The target is a DUF4258 domain-containing protein from the Parcubacteria group. The site for the binder, an antibody Fv, spans part of a helix, neighboring strands and loops, and the N-terminus.

Target sequence: MKYVVTPHARKRMKERNIAEKDVIEALMLPTKVLSNEKQRMLFKKIYKKEGKERLLLIAGEQKGNIFEIITVIETSKIKKYL

Starting design: VH: QVQLQESGPGLVKPSETLSLTCTVSGFSVSDSPSHWVRQAPGKGLEWLGVIITDESTHYNTPFTSRLTISVDTSKNQFSLKLSSVTAADTAVYYCARSQLGAFDHWGQGTLVTVSS VL: EIVLTQSPDFQSVTPKEKVTITCRASQSVYDQVHWYQQKPDQSPKLLIKHTSESVSGIPSRFSGSGSGTDFTLTINSLEAEDAATYYCQQSFDSLWTFGQGTKLEIK

The two are predicted to dock like this:
Amino acid sequence: MKYVVTPHARKRMKERNIAEKDVIEALMLPTKVLSNEKQRMLFKKIYKKEGKERLLLIAGEQKGNIFEIITVIETSKIKKYL
Amino acid sequence: QVQLQESGPGLVKPSETLSLTCTVSGFSVSDSPSHWVRQAPGKGLEWLGVIITDESTHYNTPFTSRLTISVDTSKNQFSLKLSSVTAADTAVYYCARSQLGAFDHWGQGTLVTVSS
Amino acid sequence: EIVLTQSPDFQSVTPKEKVTITCRASQSVYDQVHWYQQKPDQSPKLLIKHTSESVSGIPSRFSGSGSGTDFTLTINSLEAEDAATYYCQQSFDSLWTFGQGTKLEIK
Repeated sequence: MKYVVTPHARKRMKERNIAEKDVIEALMLPTKVLSNEKQRMLFKKIYKKEGKERLLLIAGEQKGNIFEIITVIETSKIKKYL
Repeated sequence: QVQLQESGPGLVKPSETLSLTCTVSGFSVSDSPSHWVRQAPGKGLEWLGVIITDESTHYNTPFTSRLTISVDTSKNQFSLKLSSVTAADTAVYYCARSQLGAFDHWGQGTLVTVSS
Repeated sequence: EIVLTQSPDFQSVTPKEKVTITCRASQSVYDQVHWYQQKPDQSPKLLIKHTSESVSGIPSRFSGSGSGTDFTLTINSLEAEDAATYYCQQSFDSLWTFGQGTKLEIK
């Protein structure tokens, strides 16, 4: 998977203390992926952060062979958003 | 057309290092998780580990001290090294690709025998 | 480590019968269970992914169900060519594991 992180997404990752390594793992080994006809994709990954299970959501757009990450969201509400 | 092909010596002496290479075609080795799986004769499938796009790895617990998986993107290959082998490491070794957690493509497998 | 336990270990079956194979996980894996068929001297072949999702090129007689810890592979009308060993696998944890396998023979 080739990808780029937008400035907006990188700012959100820093603010929310989300490591790029966890983003890469979510893109390569996702729990679930949703997509639509407009090349919009949502990668979902259950992972442990500070000893607790969390859900990482990576929203972006497939542009050719590169996935452009628009936002990164983390939530404890796994069943609601998986 | 996605293909994976294992290559390497079929006979390895005890205490030496088992070394295998998987050559992939139809996709870039950096675009999907790359796995090694083995199967001892008459036994079940055993997942050994995975390497992903940033070259980070996850290894199955019994192999963390002996197993190295690496990638060579310029050759479109990934490799396995398993050190200090014994007869218990005799198996058919498969390379495989995963998509969304499932192994959708497998190599044909190569038998490696550990014997004096 | 997530242990997957299959049942039965072995089953001898007659063609046209309905066959079920179960896979139980030692903890919840949500829907992250996948099923494989392996014939003698062949590589495994993916049959079902994410518990119940069909795979292109796989006969419709194969189906999957379950959730959480309990999963089932069903062969609705067994064909002679279905004699093989079947494995479940989980991808929920970073340590991926296979079940021990279920061997089906034709009577």

All structures and effects on binding described here are predicted, not measured. Numbering is sequential along each chain rather than by an antibody scheme. Binder residues are marked VH or VL, and unmarked residues belong to the target. Each step is compared with the reference, the best design up to that point.

What happens with VH S98L, at a CDR-H3 serine that has no stable contact with the target?

Predicted affinity falls, and the starting design remains the reference. The variant cannot be placed reliably on the target, so contacts offer no explanation.

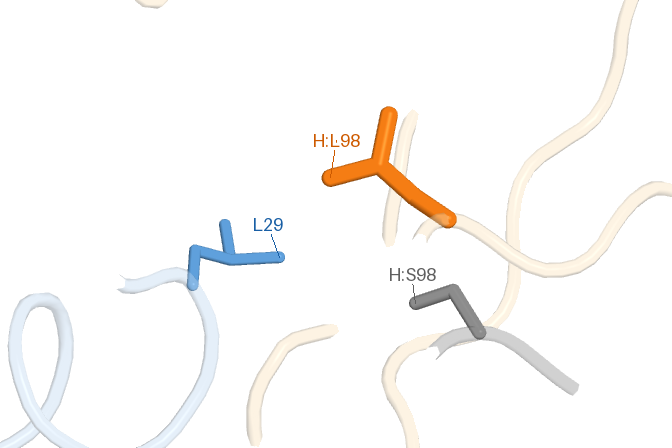
VH S98L near target Leu29, with the old side chain gray, the new one orange and target residues blue. Here and below, any dashes link polar atoms that lie close in one sampled model; the description keeps to bonds found in a majority of the models.

How does VL E53Q fare, given that this CDR-L2 glutamate makes no lasting target contact?

Predicted affinity rises sharply, and the variant becomes the reference. The glutamine makes no lasting contact either. Removing a negative charge may act at a distance, but the contacts do not explain the gain.

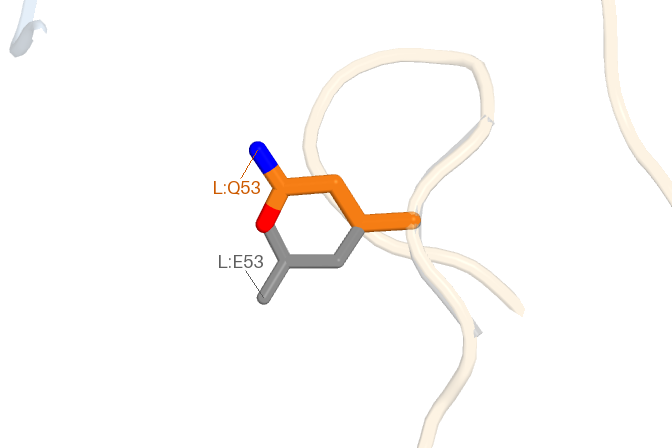
VL E53Q, with the old binder laid onto the new pose and no target residue close enough to draw.

What if VH H58Q and VL S91G are combined? VH His58 hydrogen-bonds to Glu25, while VL Ser91 grazes Pro30 and Thr31.

Predicted affinity hardly moves, and neither mutation is kept. In a shifted pose, the glutamine only brushes Leu29 and the glycine Val33. VH Leu100 gains packing on Met1 and Gln62, while VH Pro33 and VH Val50 lose theirs on Leu29, so gains and losses may cancel.

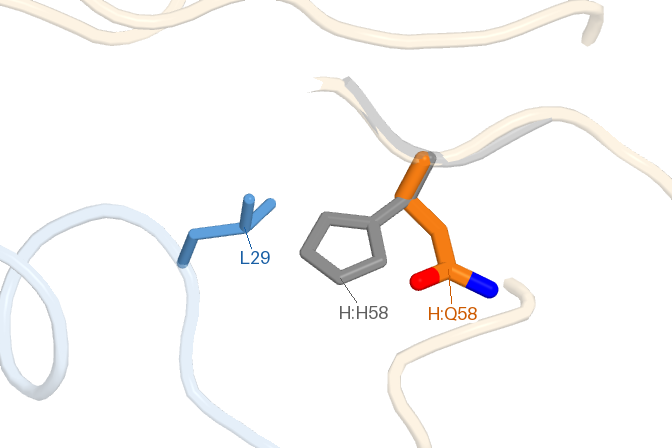
VH H58Q near target Leu29, with the old binder laid onto the new pose.

What does VH S32Y do, where a CDR-H1 serine lightly touches Met1 and Met28?

It is predicted to stabilize the complex and is carried forward. The tyrosine still only skims those methionines, although VH His58 now packs against Glu25. The benefit may be indirect, perhaps through the ring supporting the loop.

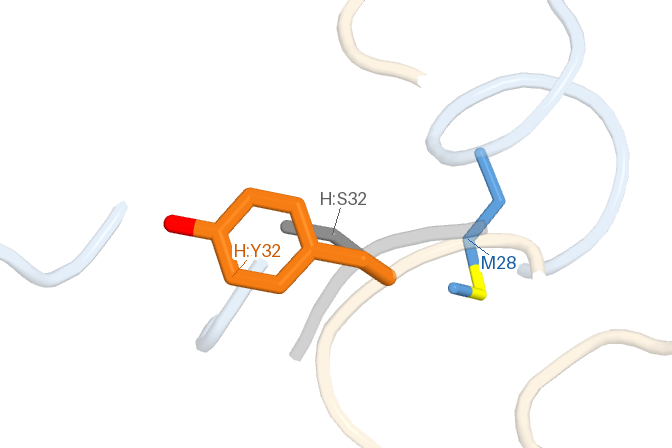
VH S32Y beside target Met28.

And if VH Y32I is paired with VL W96L? The tyrosine skims Met1 and Met28, and the CDR-L3 tryptophan rests against Leu29.

Predicted affinity falls steeply, so the reference stands. No dependable pose emerges. Smaller aliphatic side chains may fail to fill the space of the aromatic rings, but neither mutation can be blamed alone.

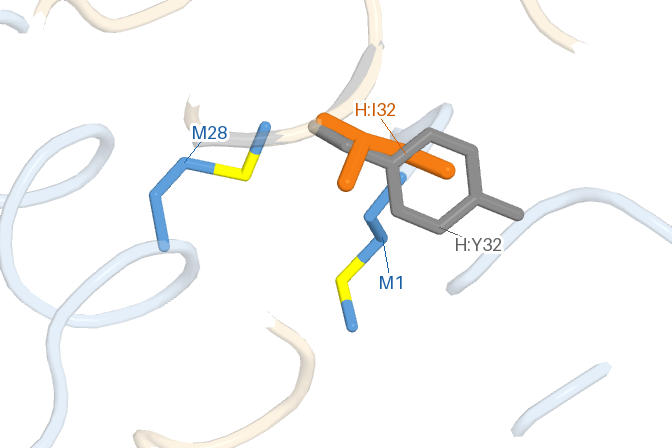
VH Y32I with target Met1 and Met28.

What follows from VH T53P, at a CDR-H2 threonine lying against Met28?

Predicted affinity is essentially unchanged, and the threonine stays. Proline lies against the same methionine, suggesting that this contact needs a compact nonpolar surface more than a hydroxyl.

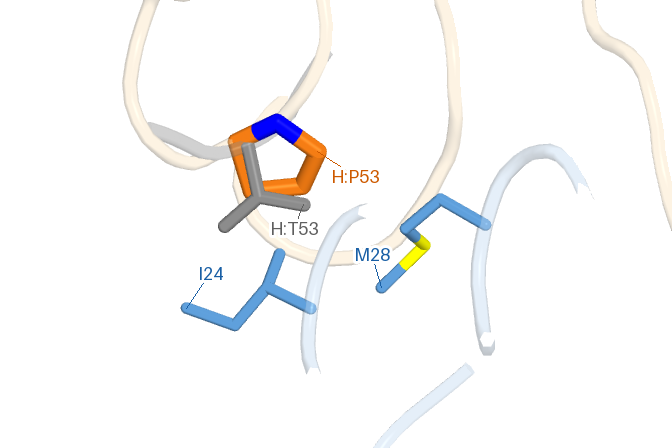
VH T53P with target Ile24 and Met28.

How about VH S30T, where the CDR-H1 serine just reaches Met28?

This step leaves predicted affinity about level and is not retained. Threonine grazes Met1 and Met28, and VH Leu100 gains packing on Met41. The added methyl is probably too peripheral to matter.

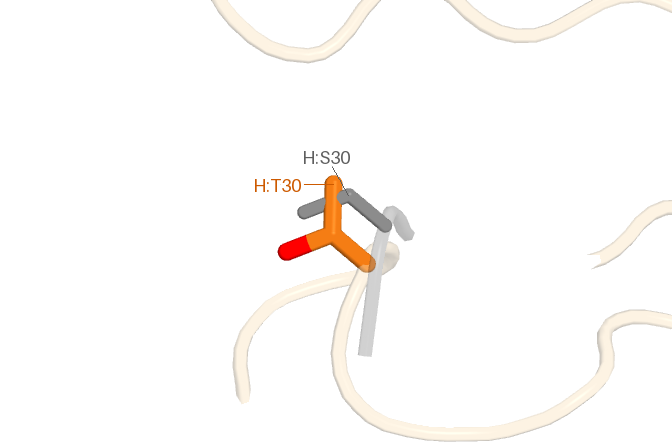
VH S30T, with no target residue near enough to draw.

What is the effect of VL Y30F, at a CDR-L1 tyrosine packed against Lys32 and Leu82?

The mutation is predicted to destabilize the complex and is dropped. Phenylalanine keeps the Leu82 contact but loses Lys32. Since the side chains differ only by a hydroxyl, that polar group seems useful here.

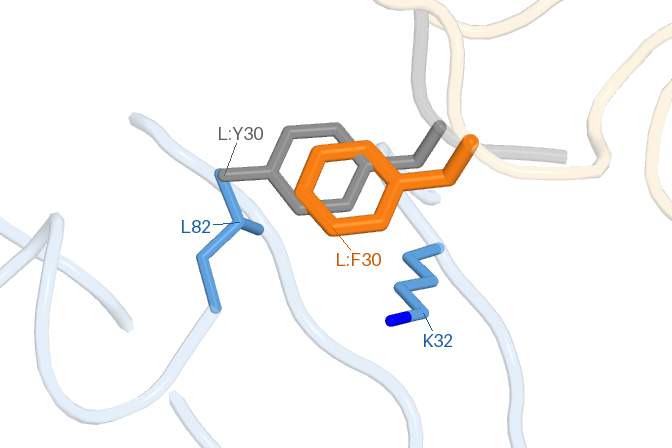
VL Y30F with target Lys32 and Leu82.

What happens when VH D54T accompanies VL Y30S? The CDR-H2 aspartate sits against Ile24, and the tyrosine against Lys32 and Leu82.

Predicted affinity rises, and both mutations enter the reference. The pose shifts: VH Thr54 packs against Glu25 and hydrogen-bonds to it, while VL Ser30 meets Leu34 and hydrogen-bonds to the Ser35 backbone. VH Ser56 also bonds to Glu25, and VH Tyr32 and VH Leu100 settle against Met1. In exchange, VH Asp31 loses a salt bridge with Lys2, and some packing on Leu29 disappears. Removing a negative charge near Glu25 may help, as may a small polar residue beside the strand, but this step cannot separate them.

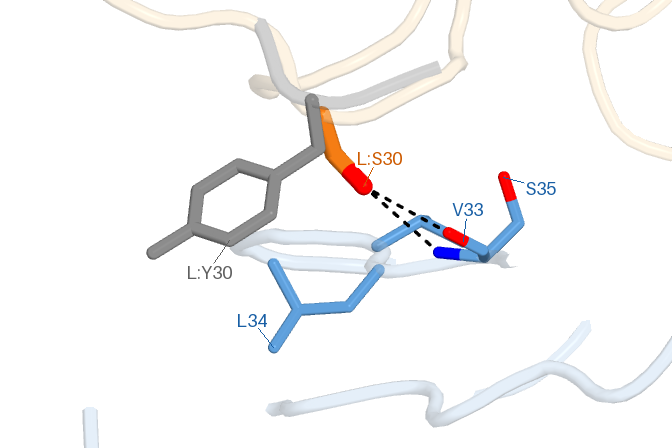
VL Y30S with target Val33, Leu34 and Ser35, the old binder laid onto the new pose.

What does VH P33F do to a CDR-H1 position where proline nestles against Met28?

It is predicted to destabilize the complex severely, so proline stays. No trustworthy pose is found. The ring may be too bulky for the space against the helix, or the loop may depend on proline's rigidity.

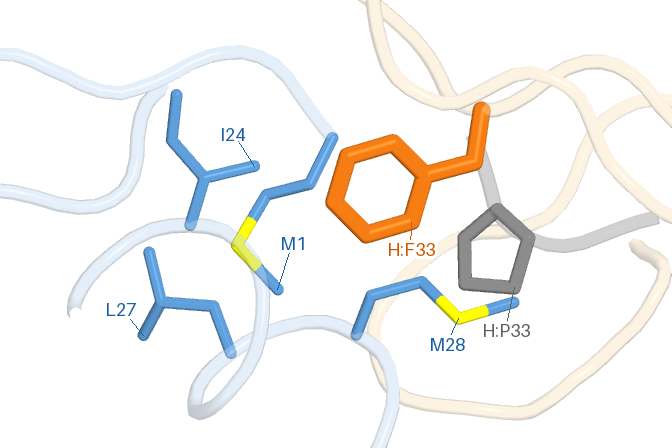
VH P33F with target Met1, Ile24, Leu27 and Met28.

How does VL F92M compare? This CDR-L3 phenylalanine contacts Lys32 and Leu34, and its backbone hydrogen-bonds to that of Val33.

Predicted affinity holds about steady, and the reference is unchanged. Methionine gives up Leu34 but preserves the Lys32 packing and the backbone bond, which may be the more important interactions.

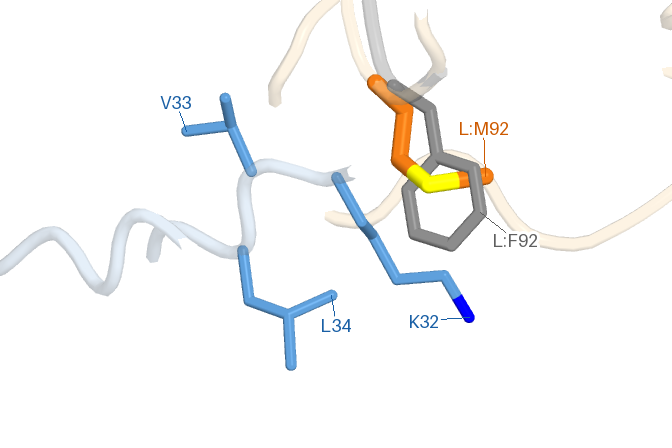
VL F92M with target Lys32, Val33 and Leu34.

What about VH T54N, where threonine both packs against Glu25 and hydrogen-bonds to it?

Little changes in predicted affinity, and threonine is retained. Asparagine keeps the hydrogen bond without the packing, so that packing appears dispensable.

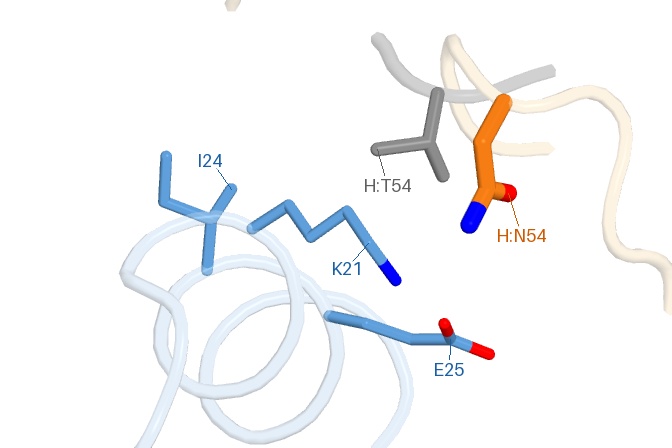
VH T54N with target Lys21, Ile24 and Glu25.

And VH T54I, which replaces the same partner of Glu25 with a nonpolar side chain?

Predicted affinity again matches the reference, which stays. Isoleucine packs against Glu25 without a hydrogen bond, and VH Ile52 loses its contact with Leu29. The bond from this position therefore seems optional too. What the interchangeable residues share is a lack of charge.

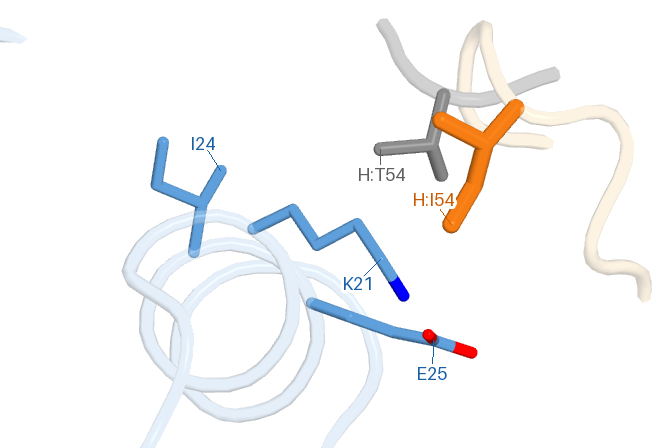
VH T54I with target Lys21, Ile24 and Glu25.

What comes of VH I52L together with VL S91Y? The CDR-H2 isoleucine lies across Glu25, Met28 and Leu29, while the CDR-L3 serine only brushes Val33.

There is a large fall in predicted affinity, and both are discarded. Leucine keeps the same partners, and tyrosine packs against Pro30. Nearby VL residues gain contacts with Thr31 and Leu34, but VL Ser30 loses its hold on Leu34 and Ser35. The bulky tyrosine may displace the VL loops, though a cost from leucine's different branching cannot be excluded.

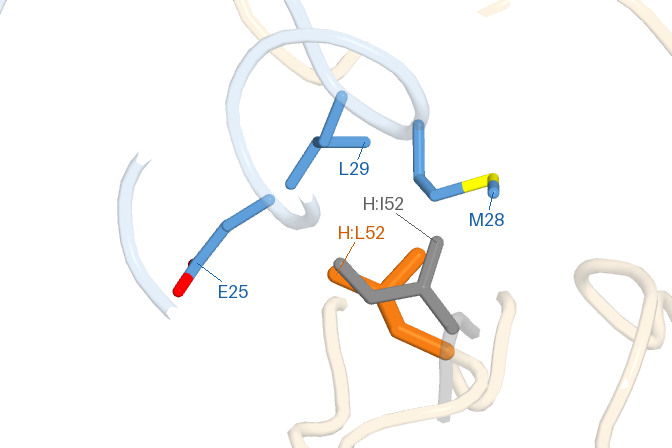
VH I52L with target Glu25, Met28 and Leu29.

Where does VH D31I lead, at a CDR-H1 aspartate whose backbone hydrogen-bonds to that of Met1?

Predicted affinity falls, and aspartate is kept. Isoleucine preserves the bond and adds packing on Met1 and Lys2, but the pose moves. VH Tyr32 loses its packing on Met1, and VH His58 takes over Glu25 from VH Thr54. The rearrangement apparently costs more than the local packing returns.

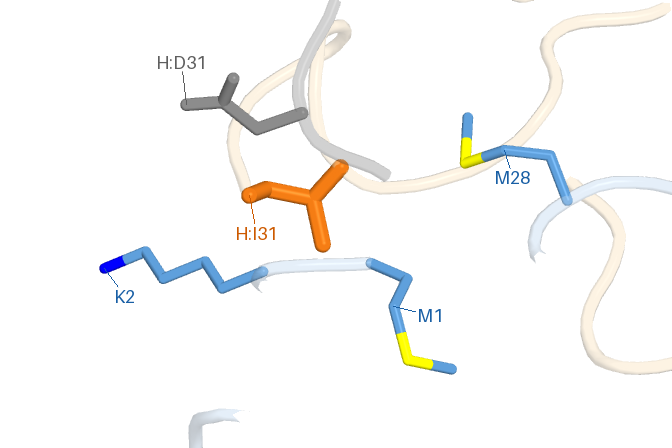
VH D31I with target Met1, Lys2 and Met28.

What results from VH L100R with VL D31E? The CDR-H3 leucine packs among Met1, Met41, Phe43 and Gln62. The CDR-L1 aspartate touches Ser35 and Asn36, close to the like charge of Glu37.

The pair is predicted to destabilize the complex and is not adopted. In a shifted pose, arginine retains only Met41, glutamate has no consistent contact, and VH Thr54 lets go of Glu25. A charged side chain probably suits the largely hydrophobic patch poorly, though either mutation could contribute.

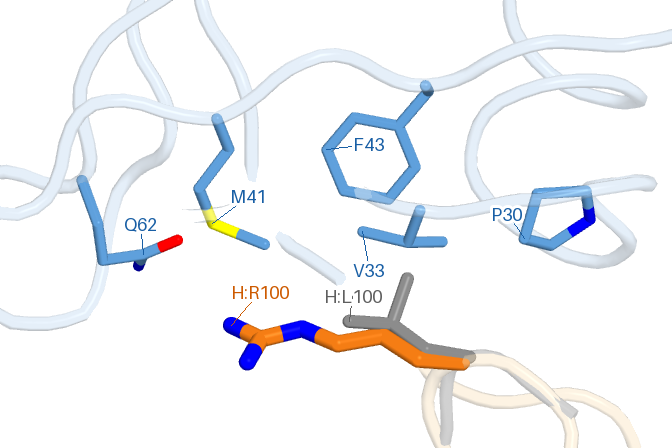
VH L100R with target Pro30, Val33, Met41, Phe43 and Gln62, the old binder laid onto the new pose.

Which design comes out best overall?

It carries VH S32Y, VH D54T, VL Y30S and VL E53Q. Its predicted affinity is far above that of the start, and its interface is modelled with confidence.

Final design: VH: QVQLQESGPGLVKPSETLSLTCTVSGFSVSDYPSHWVRQAPGKGLEWLGVIITTESTHYNTPFTSRLTISVDTSKNQFSLKLSSVTAADTAVYYCARSQLGAFDHWGQGTLVTVSS VL: EIVLTQSPDFQSVTPKEKVTITCRASQSVSDQVHWYQQKPDQSPKLLIKHTSQSVSGIPSRFSGSGSGTDFTLTINSLEAEDAATYYCQQSFDSLWTFGQGTKLEIK

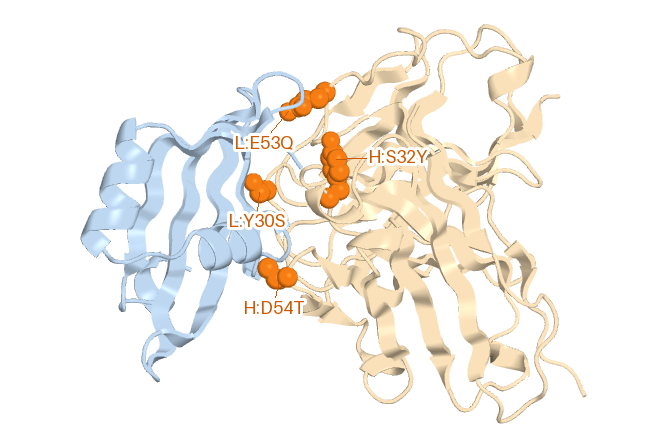
The final complex, with the target pale blue, the binder pale orange and side chains that differ from the start as orange spheres.

What does this target want from a binder?

The predictions favor compact nonpolar side chains on the helix, with VH Pro33 against Met28 and VH Ile52 across Glu25, Met28 and Leu29. Beside Glu25 they accept neutral threonine, asparagine or isoleucine at VH 54, and VH Ser56 supplies a hydrogen bond. Met1 is held by the VH Asp31 backbone and the VH Tyr32 ring, while hydrophobic VH Leu100 covers the patch around Met41 and Phe43.

Along the strand from Lys32 to Asn36, the favored design uses a hydroxyl-bearing residue at VL 30, polar VL Asp31 and VL Gln32, and a backbone bond from VL 92, where phenylalanine and methionine both serve. Away from the contacts, glutamine is strongly preferred to glutamate at VL 53.

The predictions argue against phenylalanine at VH 33 or VL 30, leucine at VH 98 and isoleucine at VH 31. On the less certain evidence of paired mutations, they also discourage bulk at VL 91, charge at VH 100, and loss of the aromatic rings at VH 32 and VL 96.